Our target was a bacterial ThuA-like domain-containing protein, with this sequence: MSSKSRVVIVAGGEGGERTARYAAELERILEPLCQPEIFTGADAFKHLGRCRLLILLGQHDIQTLGDQHQPLTYAHKQCFGGYVSSGRPIVVVGAAIRSFSEWPRFAELIGFQLEKPPANQSFSDKHTLALHDEEHPIIQGVQHVPGTALWTGIPVPTGGVEMTVVASTWYDSAHIPVVAIGEGGARPGAGPSCYLALRDAPETLQDPTLRSLWRNTVTWALEEGHSASLAGAEKQ

We started from this 71-residue minibinder: MVILSYVGDYVFEVRYGDEPWTEYKLEENEEFAYNFAKDEAKRTGKKVKLKITLVKGDMRITPFKKTFEPQ

This is the structural model for those sequences.
Amino acid sequence: MSSKSRVVIVAGGEGGERTARYAAELERILEPLCQPEIFTGADAFKHLGRCRLLILLGQHDIQTLGDQHQPLTYAHKQCFGGYVSSGRPIVVVGAAIRSFSEWPRFAELIGFQLEKPPANQSFSDKHTLALHDEEHPIIQGVQHVPGTALWTGIPVPTGGVEMTVVASTWYDSAHIPVVAIGEGGARPGAGPSCYLALRDAPETLQDPTLRSLWRNTVTWALEEGHSASLAGAEKQ
Amino acid sequence: MVILSYVGDYVFEVRYGDEPWTEYKLEENEEFAYNFAKDEAKRTGKKVKLKITLVKGDMRITPFKKTFEPQ
């Protein structure tokens, strides 16, 4: 019988206790699937040695946090870079896309950067998903995002990554990505990245559809990371 | 087709079975690319994968993917 895969959840950043509570609830949701562990800030990167999936929560940005920001040390950069180059997957959650801007390589390694910041929000009860890849495992059984869960920033790929939009929703005057996958590019050996347009609002994790989205995302990411590792990245 | 908040030039890419992807310029609408890939699966008897991709400089964003079975 195989042991459950270790998953590191990075908490902290601008949201503080809000992000910590989100991480704790997410840990509970994911426990049947894997061994989630929560670490705060950049020190989480020192715990990636046997980690099979990294989930980035919270906005860890020096310009927003000032003196409370935990900047990346050389060791953090080496550990994070090593994680990515080994083909292991990353999930980037909403505002986390803005994290560690003092090190521009970070955006290239996660494969996404922010094109447009989040807009002033008008929350509907639900944001219905438009499905761009209907058979993708992540969006199976997922018809909406609760209005309070939506993070309205607009990502673009970076670091040579090709970004596939799996699901989007109408916001303001156009569709914005809600689920996007980053693959390939100039990141040698990099595994897939997944962007989720979610706020770290803990109460939203009571929604059964959002819980399904998270379970689907983690299951997909763990399977993709394992398959890529076994295949030696040459099997298509 | 759902309009995303990105601006750029569109291409579509087709993969026959296990062959490499072939890229075409999207000079018409997305329905053309859809029907092209569907018809190619019928014509060749192969599984055909379609991607519609926005290209801007080095940036590639794929807002649509579909696999067509030869039937």

Every structure here was computed, and every effect on binding is a prediction drawn from the modelled interface, with nothing measured.

Round one made three swaps in the binder: Y6→F, L26→F and K65→E. Set against the start, this variant was predicted to bind far more weakly. Y6 had rested against target I154, P155, V156, M163 and P177, and hydrogen-bonded to the backbone of P155. K65 had made a backbone bond with target H132, while L26 had no lasting contact. The variant could not be placed reliably on the target, so we could not single out a culprit.

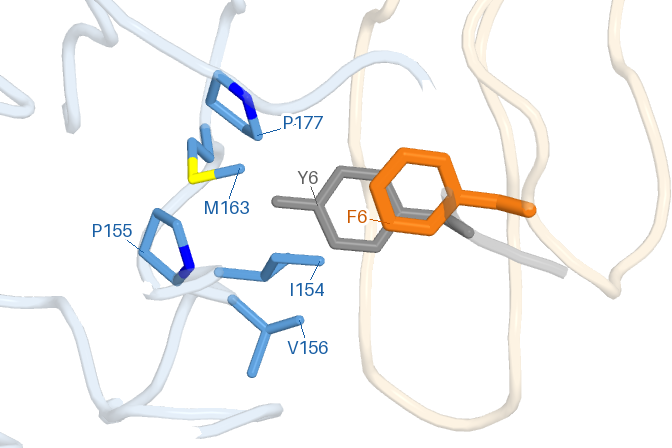
Y6→F beside target I154, P155, V156, M163 and P177, with the old side chain gray, the new one orange and target residues blue. Dashes in these pictures mark polar contacts in a single prediction; the description keeps to bonds found in a majority of the models.

Round two tried S5→P, which was expected to strengthen the complex. The serine, in the binder's N-terminal loop, had made a backbone hydrogen bond with target H175. Proline gave that up and leaned on target I154 and A174. Its ring probably suited this nonpolar patch and may also have stiffened the loop. This design became the current lead.

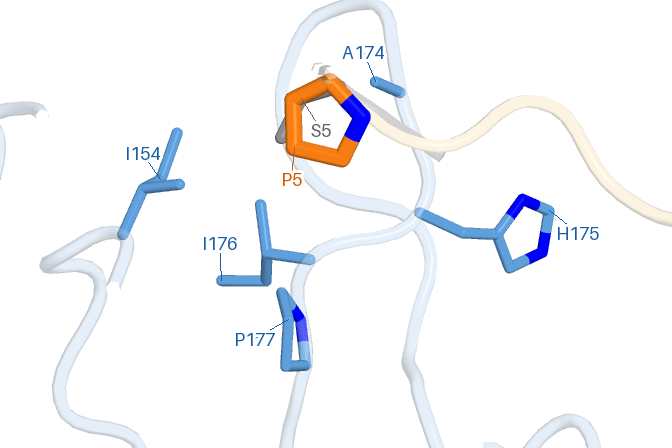
S5→P near target I154, A174 and H175.

In round three, K51→A appeared detrimental to predicted binding. The lysine, on the binder's third strand, had formed a salt bridge with target E162, which short, uncharged alanine could not replace. That loss was a likely cause, although the binder's N-terminal loop also rearranged around target H132 and H175. K51 stayed.

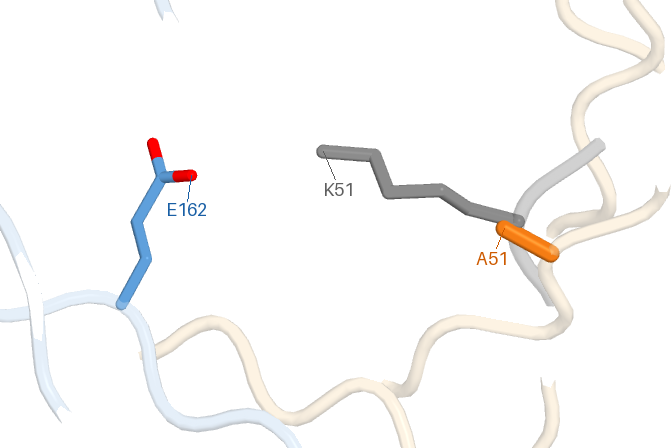
K51→A with target E162.

Round four tested Y6→F alone, and the modelled interface was plausibly less stable than the current lead's. Phenylalanine still touched target I154, M163 and P177, but lost the contact with V156 and the hydrogen bond to the P155 backbone. The two side chains differ only by a hydroxyl, so that group probably anchored the ring. We kept the tyrosine.

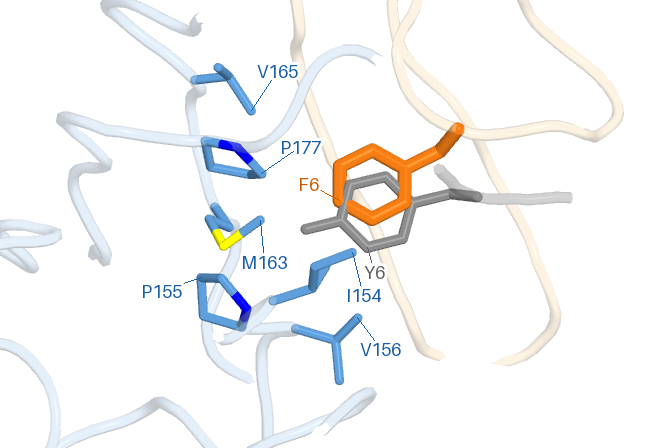
Y6→F among target I154, P155, V156, M163 and P177.

Round five combined V2→E, P5→S and Y6→F, giving a much weaker predicted binder than the current lead. Binder position 2 traded target H175 for A130 and a backbone bond to H132. Serine lost proline's contacts with target I154 and A174, and phenylalanine held on to I154 alone. The whole loop seemed to have loosened, and none of these swaps went forward.

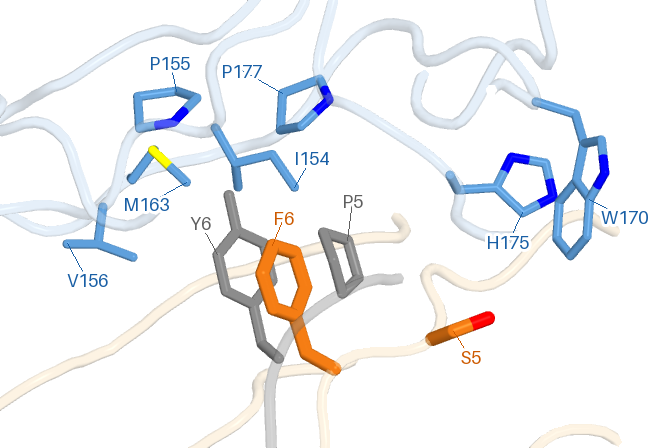
Y6→F and P5→S near target I154, P155, H175 and P177.

Round six brought V2→A, which was expected to leave the complex about as strong as before. Alanine lay against target H175 just as valine had, suggesting that the extra bulk added little there. The current lead kept its valine.

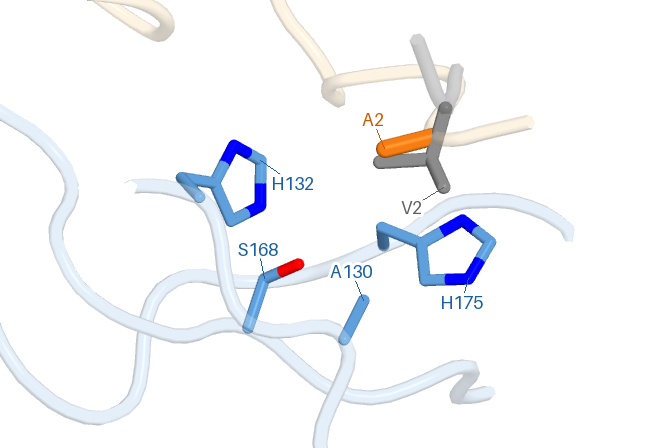
V2→A near target A130, H132, S168 and H175.

In round seven, V2→L, R60→E and I61→L together appeared highly detrimental to computed binding. V2 had touched target H175. On the binder's fourth strand, R60 had formed a salt bridge with target E162, and I61 had nestled against target P157 and M163. No dependable bound arrangement emerged for the variant. Repulsion between the new glutamate and E162 was a reasonable suspect, but it was never tested alone. All three were dropped.

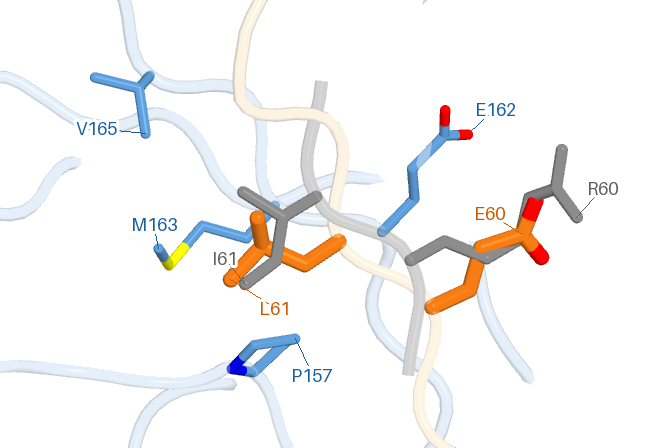
R60→E and I61→L with target P157, E162, M163 and V165.

After round eight's L4→D, F64→L and K65→L, the modelled interface was plausibly far less stable. L4 had sat against target H132 and H175, F64 had only grazed H132, and K65 had contacted target H132, D133 and T164. The variant's position on the target was uncertain. Burying a charged aspartate where leucine had been might be costly, though the other swaps could share the blame. The current lead stood.

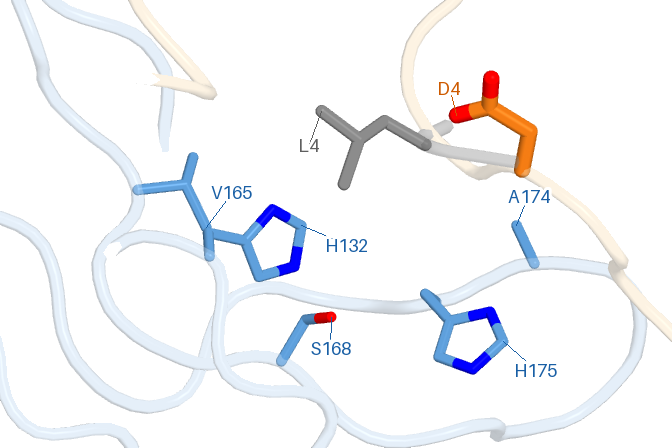
L4→D, overlaid on the earlier design's pose, near target H132, V165 and H175.

Round nine's F64→D variant was predicted to bind more weakly than the current lead. Both the old and the new residue merely brushed target H132, so the contacts did not explain the drop. F64 stayed.

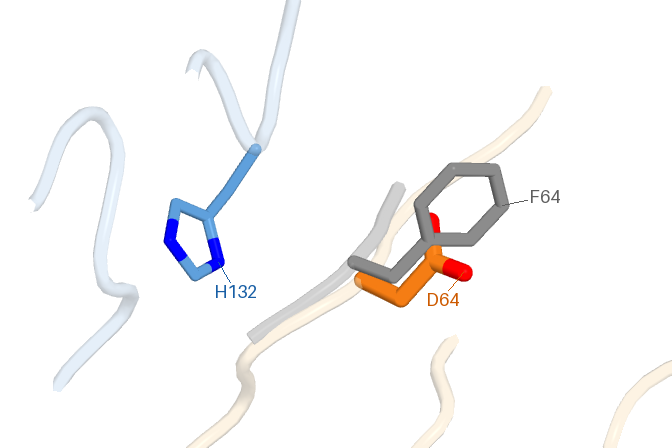
F64→D beside target H132.

Round ten tried P63→S, which was expected to strengthen the complex greatly. This fourth-strand position kept its backbone hydrogen bond to target H132, and the changes came elsewhere. Binder K65 and K66 gained salt bridges with target D133 and E134 respectively, and binder L4 reached target V165. Meanwhile, binder R60 lost its bridge to target E162, and K65 left target T164. Proline fits poorly in many strands, so removing it may have let this one settle toward the target's acidic loop. The current lead now carried S5→P and P63→S.

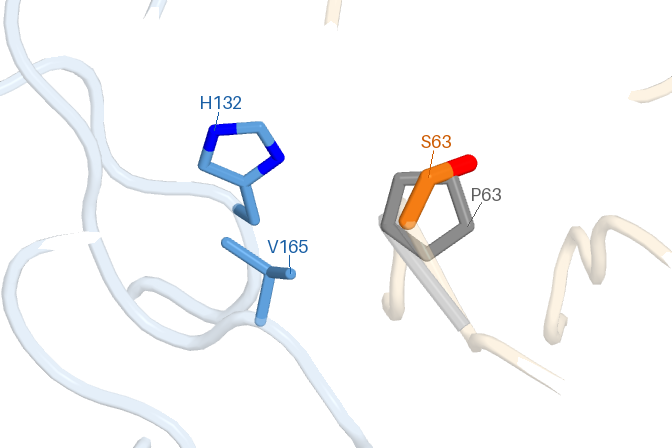
P63→S with target H132 and V165.

In round eleven, T62→L appeared inconsequential for predicted binding. Leucine preserved the backbone hydrogen bonds to target M163 and V165 and the contact with T164, while binder F64 settled against target H132. A grip made mostly through the backbone could explain this tolerance. The swap was not kept.

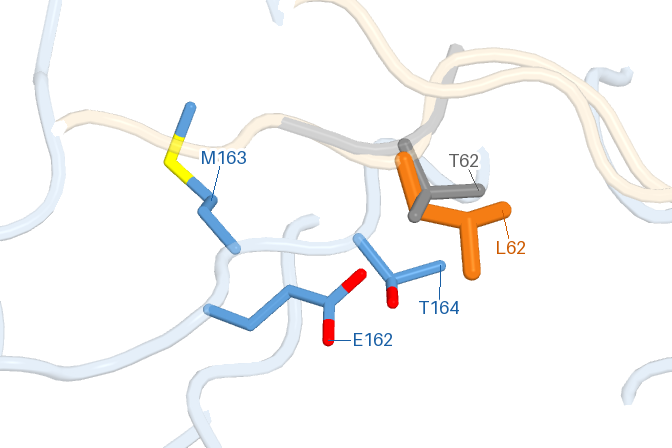
T62→L alongside target E162, M163 and T164.

After round twelve's I3→H, the modelled interface was plausibly as stable as before. Isoleucine had made a backbone hydrogen bond with target H175, which histidine hardly touched. That bond apparently contributed little here, and the current lead was unchanged.

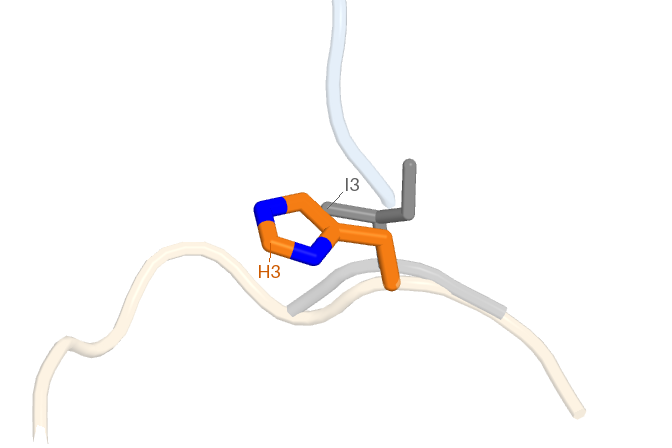
I3→H, with no target residue near enough to draw.

Round thirteen combined P5→S, Y6→F and Y24→F, and the variant was a far weaker predicted binder. Serine regained the backbone bond to target H175 but gave up I154 and A174. F6 lost target M163 and the hydrogen bond to P155. Position 24, on the binder's second strand, had no persistent contact either way. Rounds two and four pointed to the loop swaps as likely causes, and we kept none of the three.

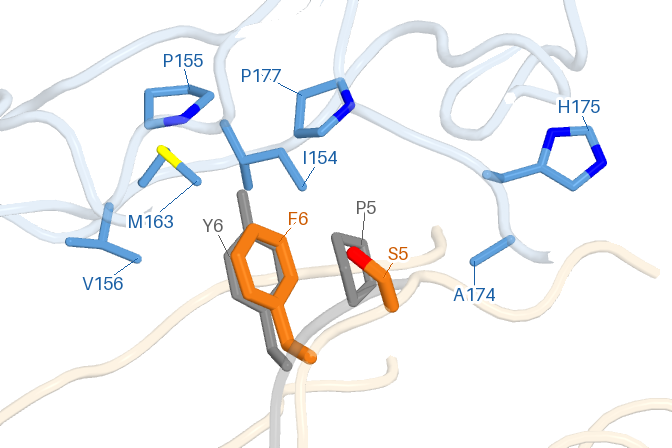
Y6→F and P5→S near target I154, P155, M163, A174 and H175.

Round fourteen brought E13→R, N29→P and E30→L, together expected to strengthen the complex. On the binder's first strand, E13 had made no steady contact, whereas arginine formed a salt bridge with target E162. Binder R60 recovered its own bridge to E162, and binder T62 added a hydrogen bond to it. In the binder's loop, V2 gained target H132 and P5 lost target A174. Binder positions 29 and 30 stayed out of the interface. The charge reversal was the likeliest contributor, though it was not isolated. All three swaps joined the current lead.

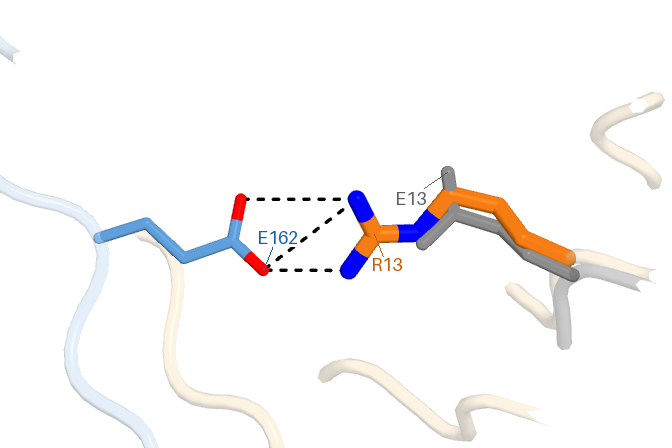
E13→R with target E162.

In round fifteen, Y6→M, M59→I and F64→N appeared strongly detrimental to predicted binding. M6 touched only target E115 and V156, giving up most of tyrosine's packing and its hydrogen bond. I59 kept target P157 but lost V156. N64 gained a backbone bond to target H132 as binder S63 lost its own, and binder K66 lost its bridge to target E134. The thinner nonpolar packing probably mattered, and these swaps were discarded.

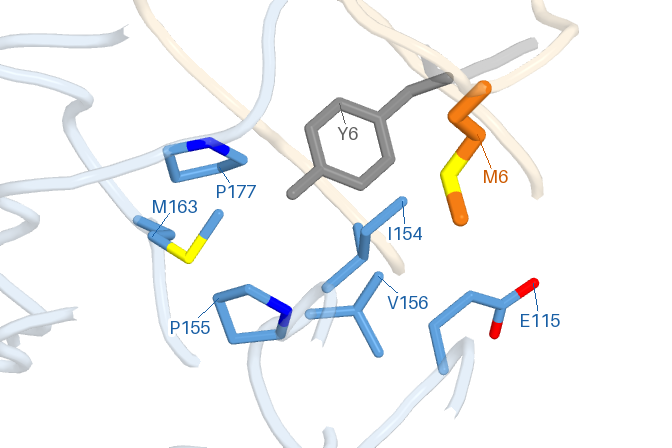
Y6→M among target E115, I154, P155, V156, M163 and P177.

The best design was therefore round fourteen's, carrying S5→P, E13→R, N29→P, E30→L and P63→S. It had a confidently modelled interface and was predicted to bind far better than the start.

Here is its sequence: MVILPYVGDYVFRVRYGDEPWTEYKLEEPLEFAYNFAKDEAKRTGKKVKLKITLVKGDMRITSFKKTFEPQ

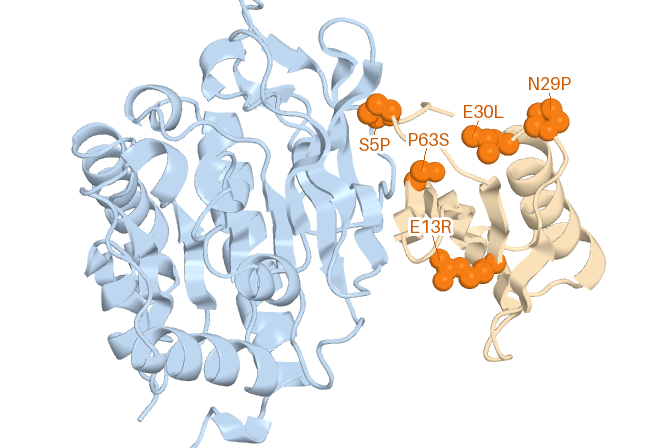
The whole final complex, with the target pale blue, the binder pale orange and side chains that differ from the start as orange spheres.

So what did this target want? In the binder's N-terminal loop, the predictions favored proline at 5 against target I154, and tyrosine at 6, with its ring on nonpolar surface and its hydroxyl bonded to target P155. Nonpolar L4, M59 and I61 on the binder supplied further packing, though they were only ever changed alongside other residues.

Along the binder's fourth strand, the predictions favored backbone bonds to target M163, V165 and H132, with serine rather than proline at 63. They also favored designs with positive side chains facing the target's acids: binder R13 and R60 at E162, K65 at D133 and K66 at E134. Binder positions 2, 3 and 62 tolerated the single swaps tried. What the predictions argued against was replacing Y6, trimming K51 to alanine, putting aspartate at 64 and, less certainly, placing acidic residues at 2, 4 or 60.